# A nanobody against an ABM domain-containing protein

An aspartate, the one acidic side chain in the helix just before a leucine-bearing loop, marks this site on an ABM domain-containing protein from Chloroflexota. The binder is a 117-residue nanobody. All structures and binding changes here are computational predictions, not observations.

Target sequence: MYASIRKYYIIPGTLEELLRRVQEGFVPLISQIPGFRAYYVLEVRNDEVLSISIFDTQAGAEESVRRSADWVAKYLDSFLQGLPEIIVGQVRVQSSRMSFQ

Starting nanobody: QVQLVESGGGLVQAGGSLRLSCAASGITLSSWWVAWYRQDPGKQRALVARITTNGITYYDDSVKGRFTISRDNAKNTVHLQMNSLKPEDTAVYYCNAASYSEGIDYWGQGTQVTVSS

Modelled complex:
Amino acid sequence: MYASIRKYYIIPGTLEELLRRVQEGFVPLISQIPGFRAYYVLEVRNDEVLSISIFDTQAGAEESVRRSADWVAKYLDSFLQGLPEIIVGQVRVQSSRMSFQ
Amino acid sequence: QVQLVESGGGLVQAGGSLRLSCAASGITLSSWWVAWYRQDPGKQRALVARITTNGITYYDDSVKGRFTISRDNAKNTVHLQMNSLKPEDTAVYYCNAASYSEGIDYWGQGTQVTVSS
């Protein structure tokens, strides 16, 4: 299982619209990638957003980075200062509770 | 070989104007996000202005209404028009070009802007 972590620097004051576009436009796209497990977007600081995507395979995680880059460049260019910082890694320890239903 | 070359810096009196240029070779700037950063002695580079591939601009609050970033795709250049210059605008200015599709960026070597009172 693999995780893709992407940290974006955003233009102050744009967070709520950014989150709305991600929820409505990007979430449906990323959830269709084979092996998709989970996607989270974190508000880290006033001008920093971090996304975490979890996939069964490294190939799925890497595809999510490519799809994210294309989607972000097309639909979020008014919200971002520059390129994200990206880390992709293998999950070696995990624990979760299925409590959101 | 990718190269970004800044020009147009120099010495100017407060209230004056300068036009910085960033000329690129080895890449086509129209497909890249282009930004101007400034660096003060002993500090990290700070974003001044940025233009996306779709022409969306961003300006730091300290330069809004005084500075304008623009593209000249025919000449493969990006400009920073700097009006109503203040002594506080004194810094080395750097051009940065970033590609989301390639996940990389390039920097120029910088041009000095000095604003005397």
């Amino acid at each position: 299982m693999y995780a893709s972590i992407r940290k974006y620097y955003i233009i102050p004051g744009t967070l709520e619209e950014l989150l709305r576009r991600v929820q409505e436009g990007f979430v449906p796209l990323i959830s269709q990638i084979p092996g998709f497990r989970a996607y989270y977007v974190l508000e880290v600081r006033n001008d920093e957003v971090l996304s975490i995507s979890i996939f069964d395979t490294q190939a799925g995680a890497e595809e999510s980075v490519r799809r994210s880059a294309d989607w972000v460049a097309k639909y979020l260019d008014s919200f971002l200062q520059g390129l994200p910082e990206i880390i992709v890694g293998q999950v070696r320890v995990q624990s979760s509770r299925m409590s959101f239903q | 070989q990718v190269q970004l070359v800044e020009s147009g810096g120099g010495l100017v009196q407060a209230g004056g104007s300068l036009r910085l240029s960033c000329a690129a070779s080895g890449i086509t700037l129209s497909s890249w996000w282009v930004a101007w950063y400034r660096q003060d002695p002993g500090k990290q580079r700070a974003l001044v202005a940025r233009i996306t591939t779709n022409g969306i601009t961003y300006y730091d609050d300290s330069v809004k209404g005084r500075f304008t970033i623009s593209r000249d795709n025919a000449k493969n250049t990006v400009h920073l028009q700097m009006n109503s210059l203040k002594p506080e605008d004194t810094a080395v200015y750097y051009c940065n070009a970033a590609s989301y599709s390639e996940g990389i960026d390039y920097w120029g070597q910088g041009t000095q802007v000095t604003v005397s009172s």

Numbering runs sequentially along each chain, without an antibody scheme. Every mutation is in the binder, and each mutant is built on the running best and compared with it.

## The loops around target D77 and L83

Q: Should W33->M, Y100->L and I104->V together be considered a gain-of-binding mutant?

A: No, it is predicted to lose binding. Binder W33 in CDR1 lies against target D77, L80, Q81 and G82. Y100 in CDR3 covers target V72, A73, G82, L83 and P84 and hydrogen-bonds to the G82 backbone, while I104 grazes L83. All three side chains shrink, perhaps giving up too much packing at once. The mutant has no reliable pose, so its contacts are unknown.

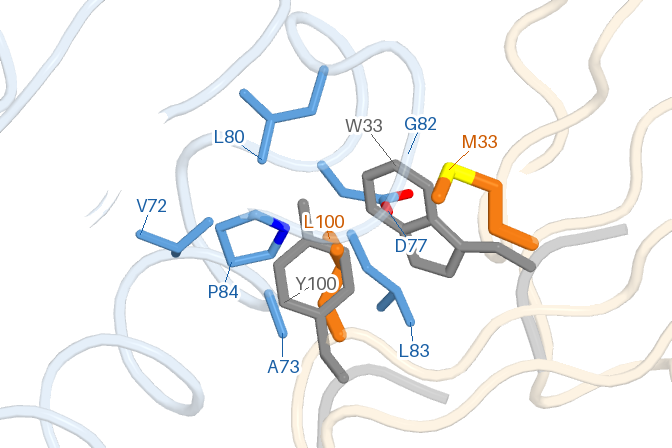
Y100->L and W33->M near target A73, D77, G82 and L83, with old side chains gray, new ones orange and target residues blue. Here and below, any dashes link polar atoms that lie close in one sampled model; only those that persist from model to model count as bonds in the text.

Q: Could N54->M with Y58->M give the binder a tighter hold?

A: No, the predicted hold is looser. In CDR2, N54 hydrogen-bonds to target D77 and Y58 rests on target I11. Methionine offers neither the donor nor the flat ring. Either loss could matter, and no dependable pose emerges to separate them.

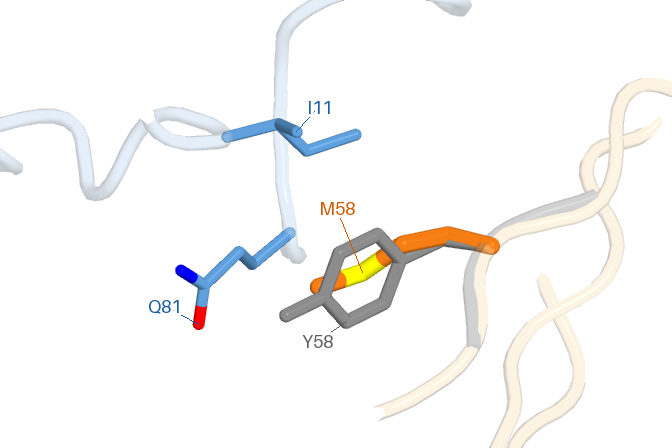
Y58->M laid onto the earlier pose, beside target I11 and Q81.

Q: Does R50->S with G103->E strengthen or weaken the complex?

A: It weakens the modelled complex, whose arrangement becomes uncertain. CDR2's R50 hydrogen-bonds to the backbone of target L80, a reach serine probably cannot match. G103 in CDR3 only brushes target L83, and glutamate would bring a charge toward that nonpolar side chain.

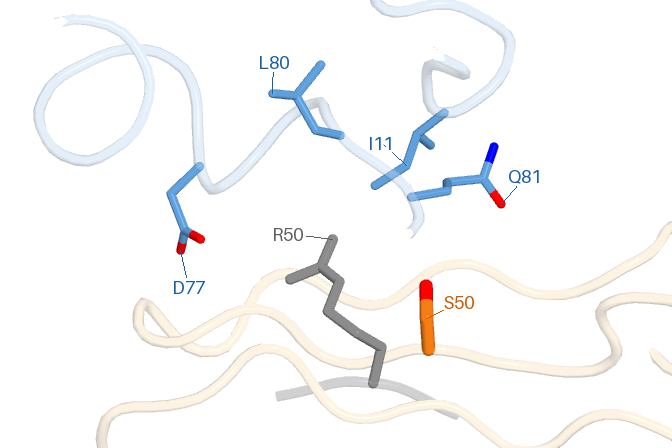
R50->S with target I11, D77, L80 and Q81.

Q: What happens to binding with I56->M, Y58->V and Y100->F?

A: Predicted binding gets weaker, with no clear placement. CDR2's I56 sits against target S78, and methionine is a more flexible substitute. Valine at 58 has less reach toward target I11, and phenylalanine at 100 keeps the ring but drops the hydroxyl. The cost cannot be assigned to any one.

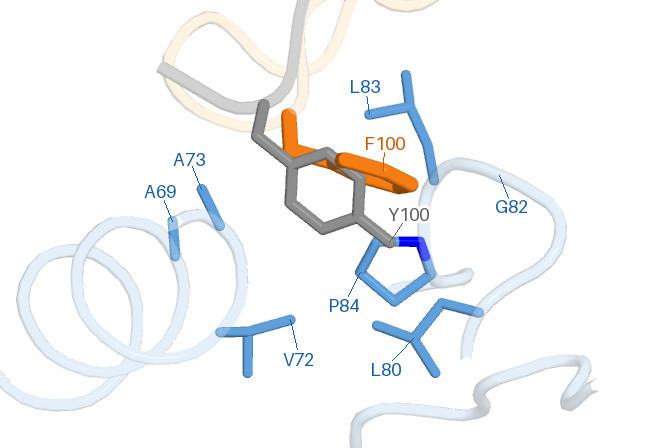
Y100->F laid onto the earlier pose, among target A73, G82, L83 and P84.

Q: Is the binder worse than the running best after W33->Q and N54->H?

A: Yes, it is expected to bind worse. Glutamine replaces the broad ring over target L80, Q81 and G82 with a polar amide. Histidine can donate a hydrogen bond, but may not meet target D77 as asparagine does. Without a trustworthy pose, both remain guesses.

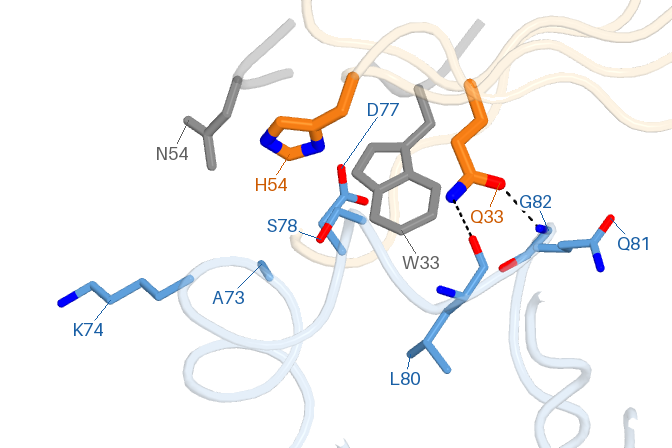
W33->Q and N54->H beside target K74, D77, L80 and Q81.

Q: Imagine a version differing from the running best only by N54->K and S101->A. How would its affinity compare?

A: Its predicted affinity is higher, and it replaces the starting design as the running best. Where N54 hydrogen-bonds to target D77, K54 packs along D77, forms a salt bridge with it and hydrogen-bonds to the backbone of target K74. Binder Y100 also picks up target A69. Position 101 in CDR3 makes no steady contact either way, so the lysine's charge and reach are the likelier explanation, though alanine could act indirectly.

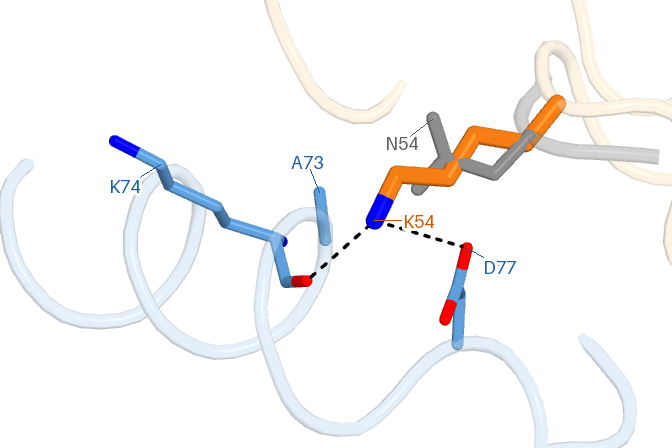
N54->K with target A73, K74 and D77.

## The CDR2 edge and the CDR3 patch

Q: Should Y58->N with D105->A be considered a gain-of-binding mutant?

A: No, the predicted loss is large, and the pose is unresolved. Asparagine is a small, polar stand-in for the ring against target I11. CDR3's D105 only grazes target L83, which makes position 58 the stronger suspect, although the aspartate might support its own loop.

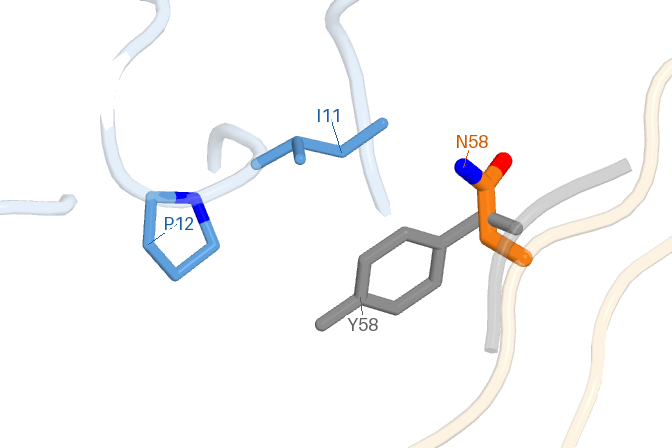
Y58->N beside target I11 and P12.

Q: Could I56->H, Y100->L and D105->Q tighten the hold?

A: No, the computed hold stays similar, and the running best stands. H56 meets target S78 as isoleucine does. L100 keeps target A73 and L83 but gives up A69, V72, G82, P84 and the backbone hydrogen bond. Meanwhile Q105 settles onto target L83 and binder T52 onto target D77, possibly offsetting those losses.

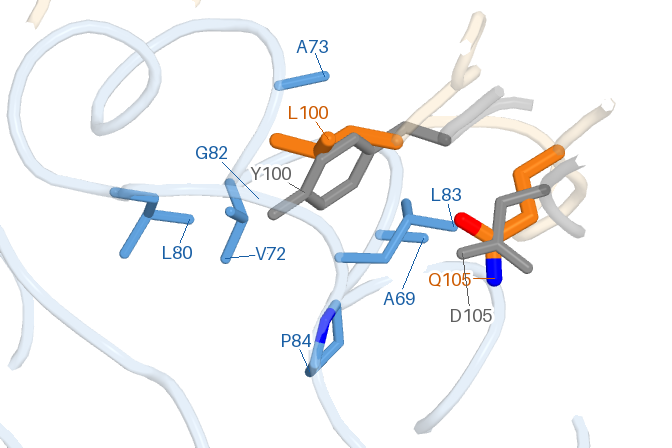
Y100->L and D105->Q around target A73, G82, L83 and P84.

Q: Does R50->K with I56->L strengthen or weaken the complex?

A: It is predicted to weaken it, leaving no settled pose. Both mutations look conservative. Lysine keeps the charge but lacks arginine's flat, multi-donor tip for reaching the target L80 backbone, and leucine branches differently from isoleucine beside target S78. Shape may therefore matter at one or both positions.

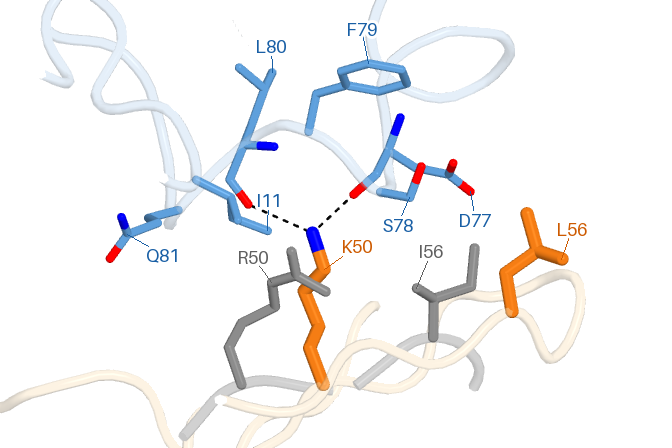
R50->K and I56->L near target D77, S78, L80 and Q81.

Q: What happens to binding with R50->Y and K54->N?

A: It gets much weaker in the prediction, and no firm pose results. Returning to asparagine removes the charge that pairs with target D77, while tyrosine replaces the arginine bonded to the target L80 backbone. Disturbing both polar anchors plausibly explains the size of the drop.

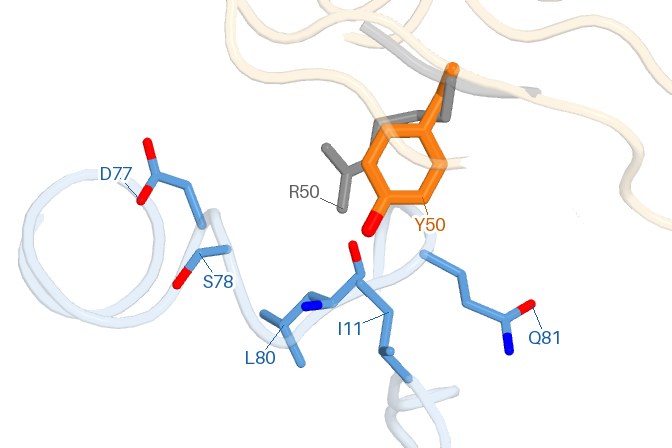
R50->Y laid onto the earlier pose, near target D77, S78 and L80.

Q: Is the binder worse than the running best after W33->Q and Y58->G?

A: Yes, its modelled binding is far worse, with no credible placement. The ring over target L80, Q81 and G82 becomes an amide, and the side chain on target I11 disappears altogether. Glycine may also loosen the binder's backbone.

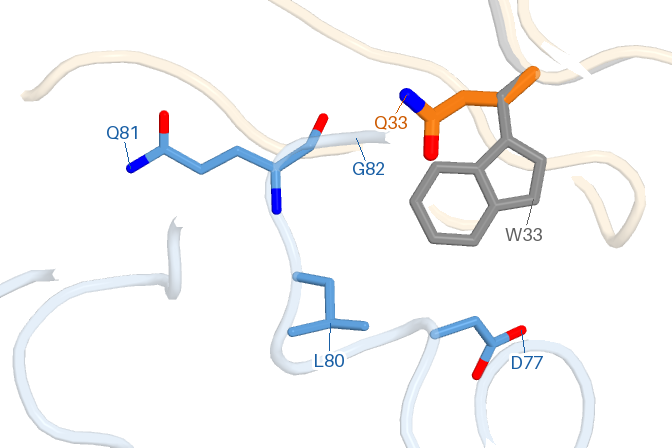
W33->Q laid onto the earlier pose, against target D77, L80, Q81 and G82.

## Space beside the target helix and loop

Q: Imagine a version differing only by T52->I and A98->K. How would its affinity compare?

A: The expected affinity is far lower. CDR2's T52 lightly touches target D77, and isoleucine removes its hydroxyl beside that charge. CDR3's A98 sits directly on target L83, where a long, charged lysine may not fit. The pose is too uncertain to confirm either idea.

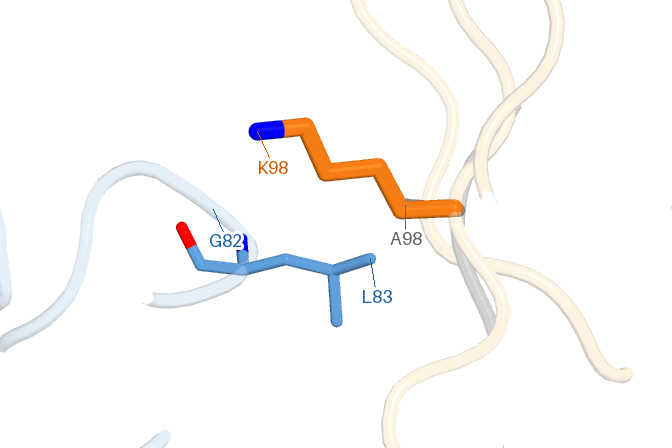
A98->K laid onto the earlier pose, next to target G82 and L83.

Q: Should G103->W with D105->W be considered a gain-of-binding mutant?

A: No, it is computed to lose a great deal of binding, and its placement is unclear. Both original residues only skim target L83. Tryptophans could add nonpolar surface, but two bulky rings so close together may crowd the interface or distort CDR3.

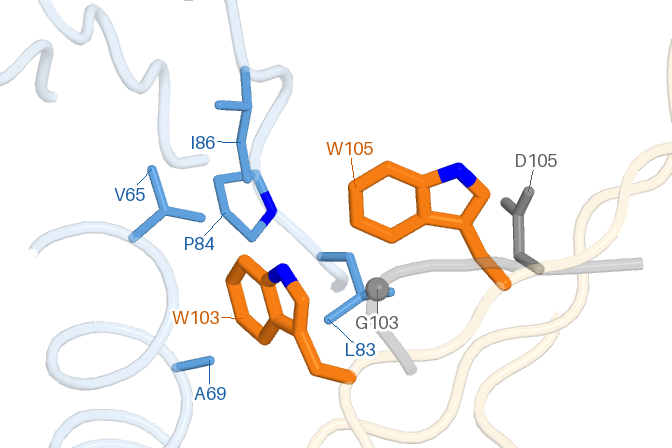
G103->W and D105->W near target A69, L83, P84 and I86.

Q: Could K54->W with I56->L give a tighter hold?

A: No, the predicted hold is much looser, with no reliable pose. Tryptophan cannot reproduce the salt bridge to target D77, and its rigid ring may miss the K74 backbone. Leucine also reshapes the contact at target S78. This pair fares worse than R50->K with I56->L, consistent with a large role for K54.

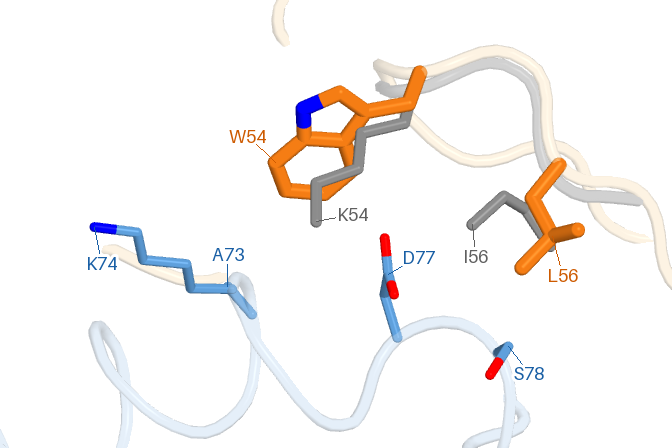
K54->W and I56->L laid onto the earlier pose, by target K74, D77 and S78.

Q: Does the combination R50->K, S99->H and Y100->R strengthen or weaken the complex?

A: It greatly weakens the modelled complex, and the pose is indeterminate. Arginine at 100 brings a charge to the nonpolar patch of target A69, A73, L83 and P84, while lysine again alters the link to the L80 backbone. CDR3's S99 merely brushes target L83, so its contacts say little about histidine.

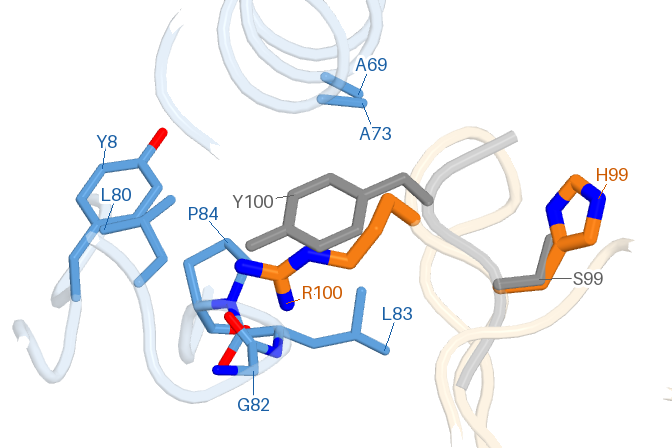
Y100->R and S99->H laid onto the earlier pose, near target A69, A73, L83 and P84.

Q: What happens to binding with S99->H, Y100->L and G103->L?

A: Predicted binding improves, and this becomes the running best. H99 just brushes target L83, as serine does. L100 gives up the G82 hydrogen bond and rests on target A73, D77, L80 and L83. L103, in place of a glycine that hardly touches L83, covers target A69 and P84, which the tyrosine vacates, and reaches I86. The two leucines seem to share the patch, which could explain why Y100->L brings no gain in the mutants that keep G103.

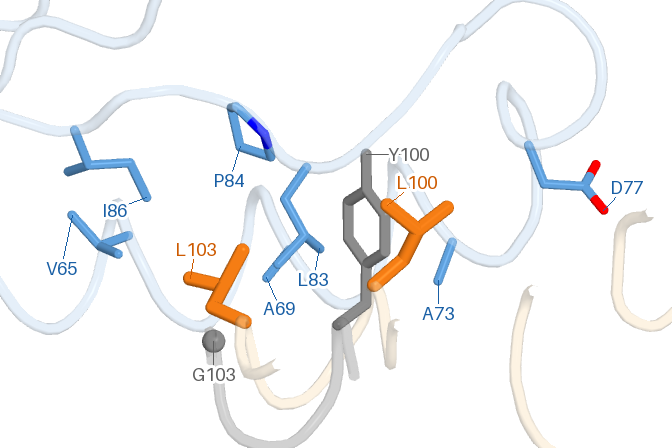
Y100->L and G103->L against target A69, A73, L83, P84 and I86.

Q: Is the binder worse than the running best after W33->M and I56->H?

A: No, it is predicted to bind better, and both mutations are kept. M33 only grazes target D77, L80, Q81 and G82, where tryptophan packs firmly, and H56 retains the contact with target S78. These contacts do not explain the gain. W33->M and Y100->L also appear in the first mutant, so its loss probably reflects I104->V or the different surrounding residues.

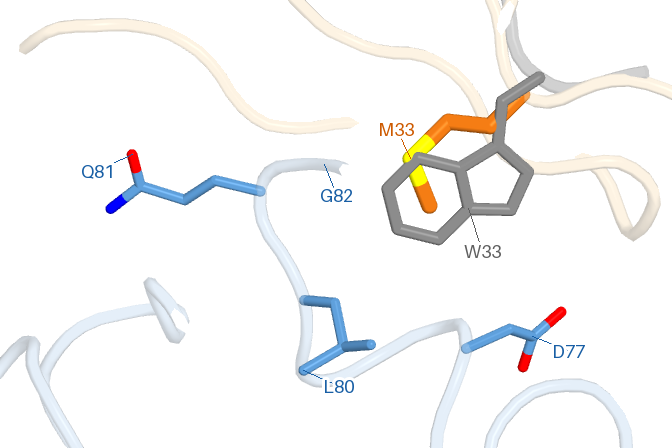
W33->M beside target D77, L80, Q81 and G82.

## The whole interface

This last mutant is the best overall, with a confidently modelled interface and predicted binding far better than the start. It carries W33->M, N54->K, I56->H, S99->H, Y100->L, S101->A and G103->L.

Final nanobody: QVQLVESGGGLVQAGGSLRLSCAASGITLSSWMVAWYRQDPGKQRALVARITTKGHTYYDDSVKGRFTISRDNAKNTVHLQMNSLKPEDTAVYYCNAAHLAELIDYWGQGTQVTVSS

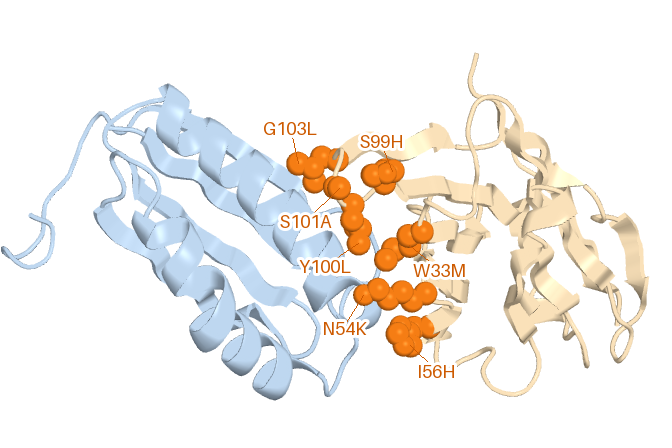
The final complex, with the target pale blue, the binder pale orange and side chains that differ from the start as orange spheres.

Because mutations come in groups, single-position preferences are inferences. Along the target helix, the predictions favor a long, positive side chain at binder 54, pairing with target D77 and bonding to the K74 backbone, with binder T52 also against D77. They favor arginine at 50, which finally bonds to the backbones of target S78 and L80. Binder 56 accepts isoleucine or histidine against S78.

The nonpolar contacts call for moderate size. The predictions favor leucines at binder 100 and 103 across target A69, A73, L80, L83, P84 and I86, with small A98 and nearby D105 against L83. Binder Y58 covers target I11 and P12, and framework L47 meets target Q81. Position 33 need not be aromatic, since methionine serves in the final setting, though both mutants with glutamine there fare worse.

The predictions argue against replacing R50 or Y58, removing the charge at 54, introducing charges at 98, 100 or 103, and loading CDR3 with a pair of tryptophans.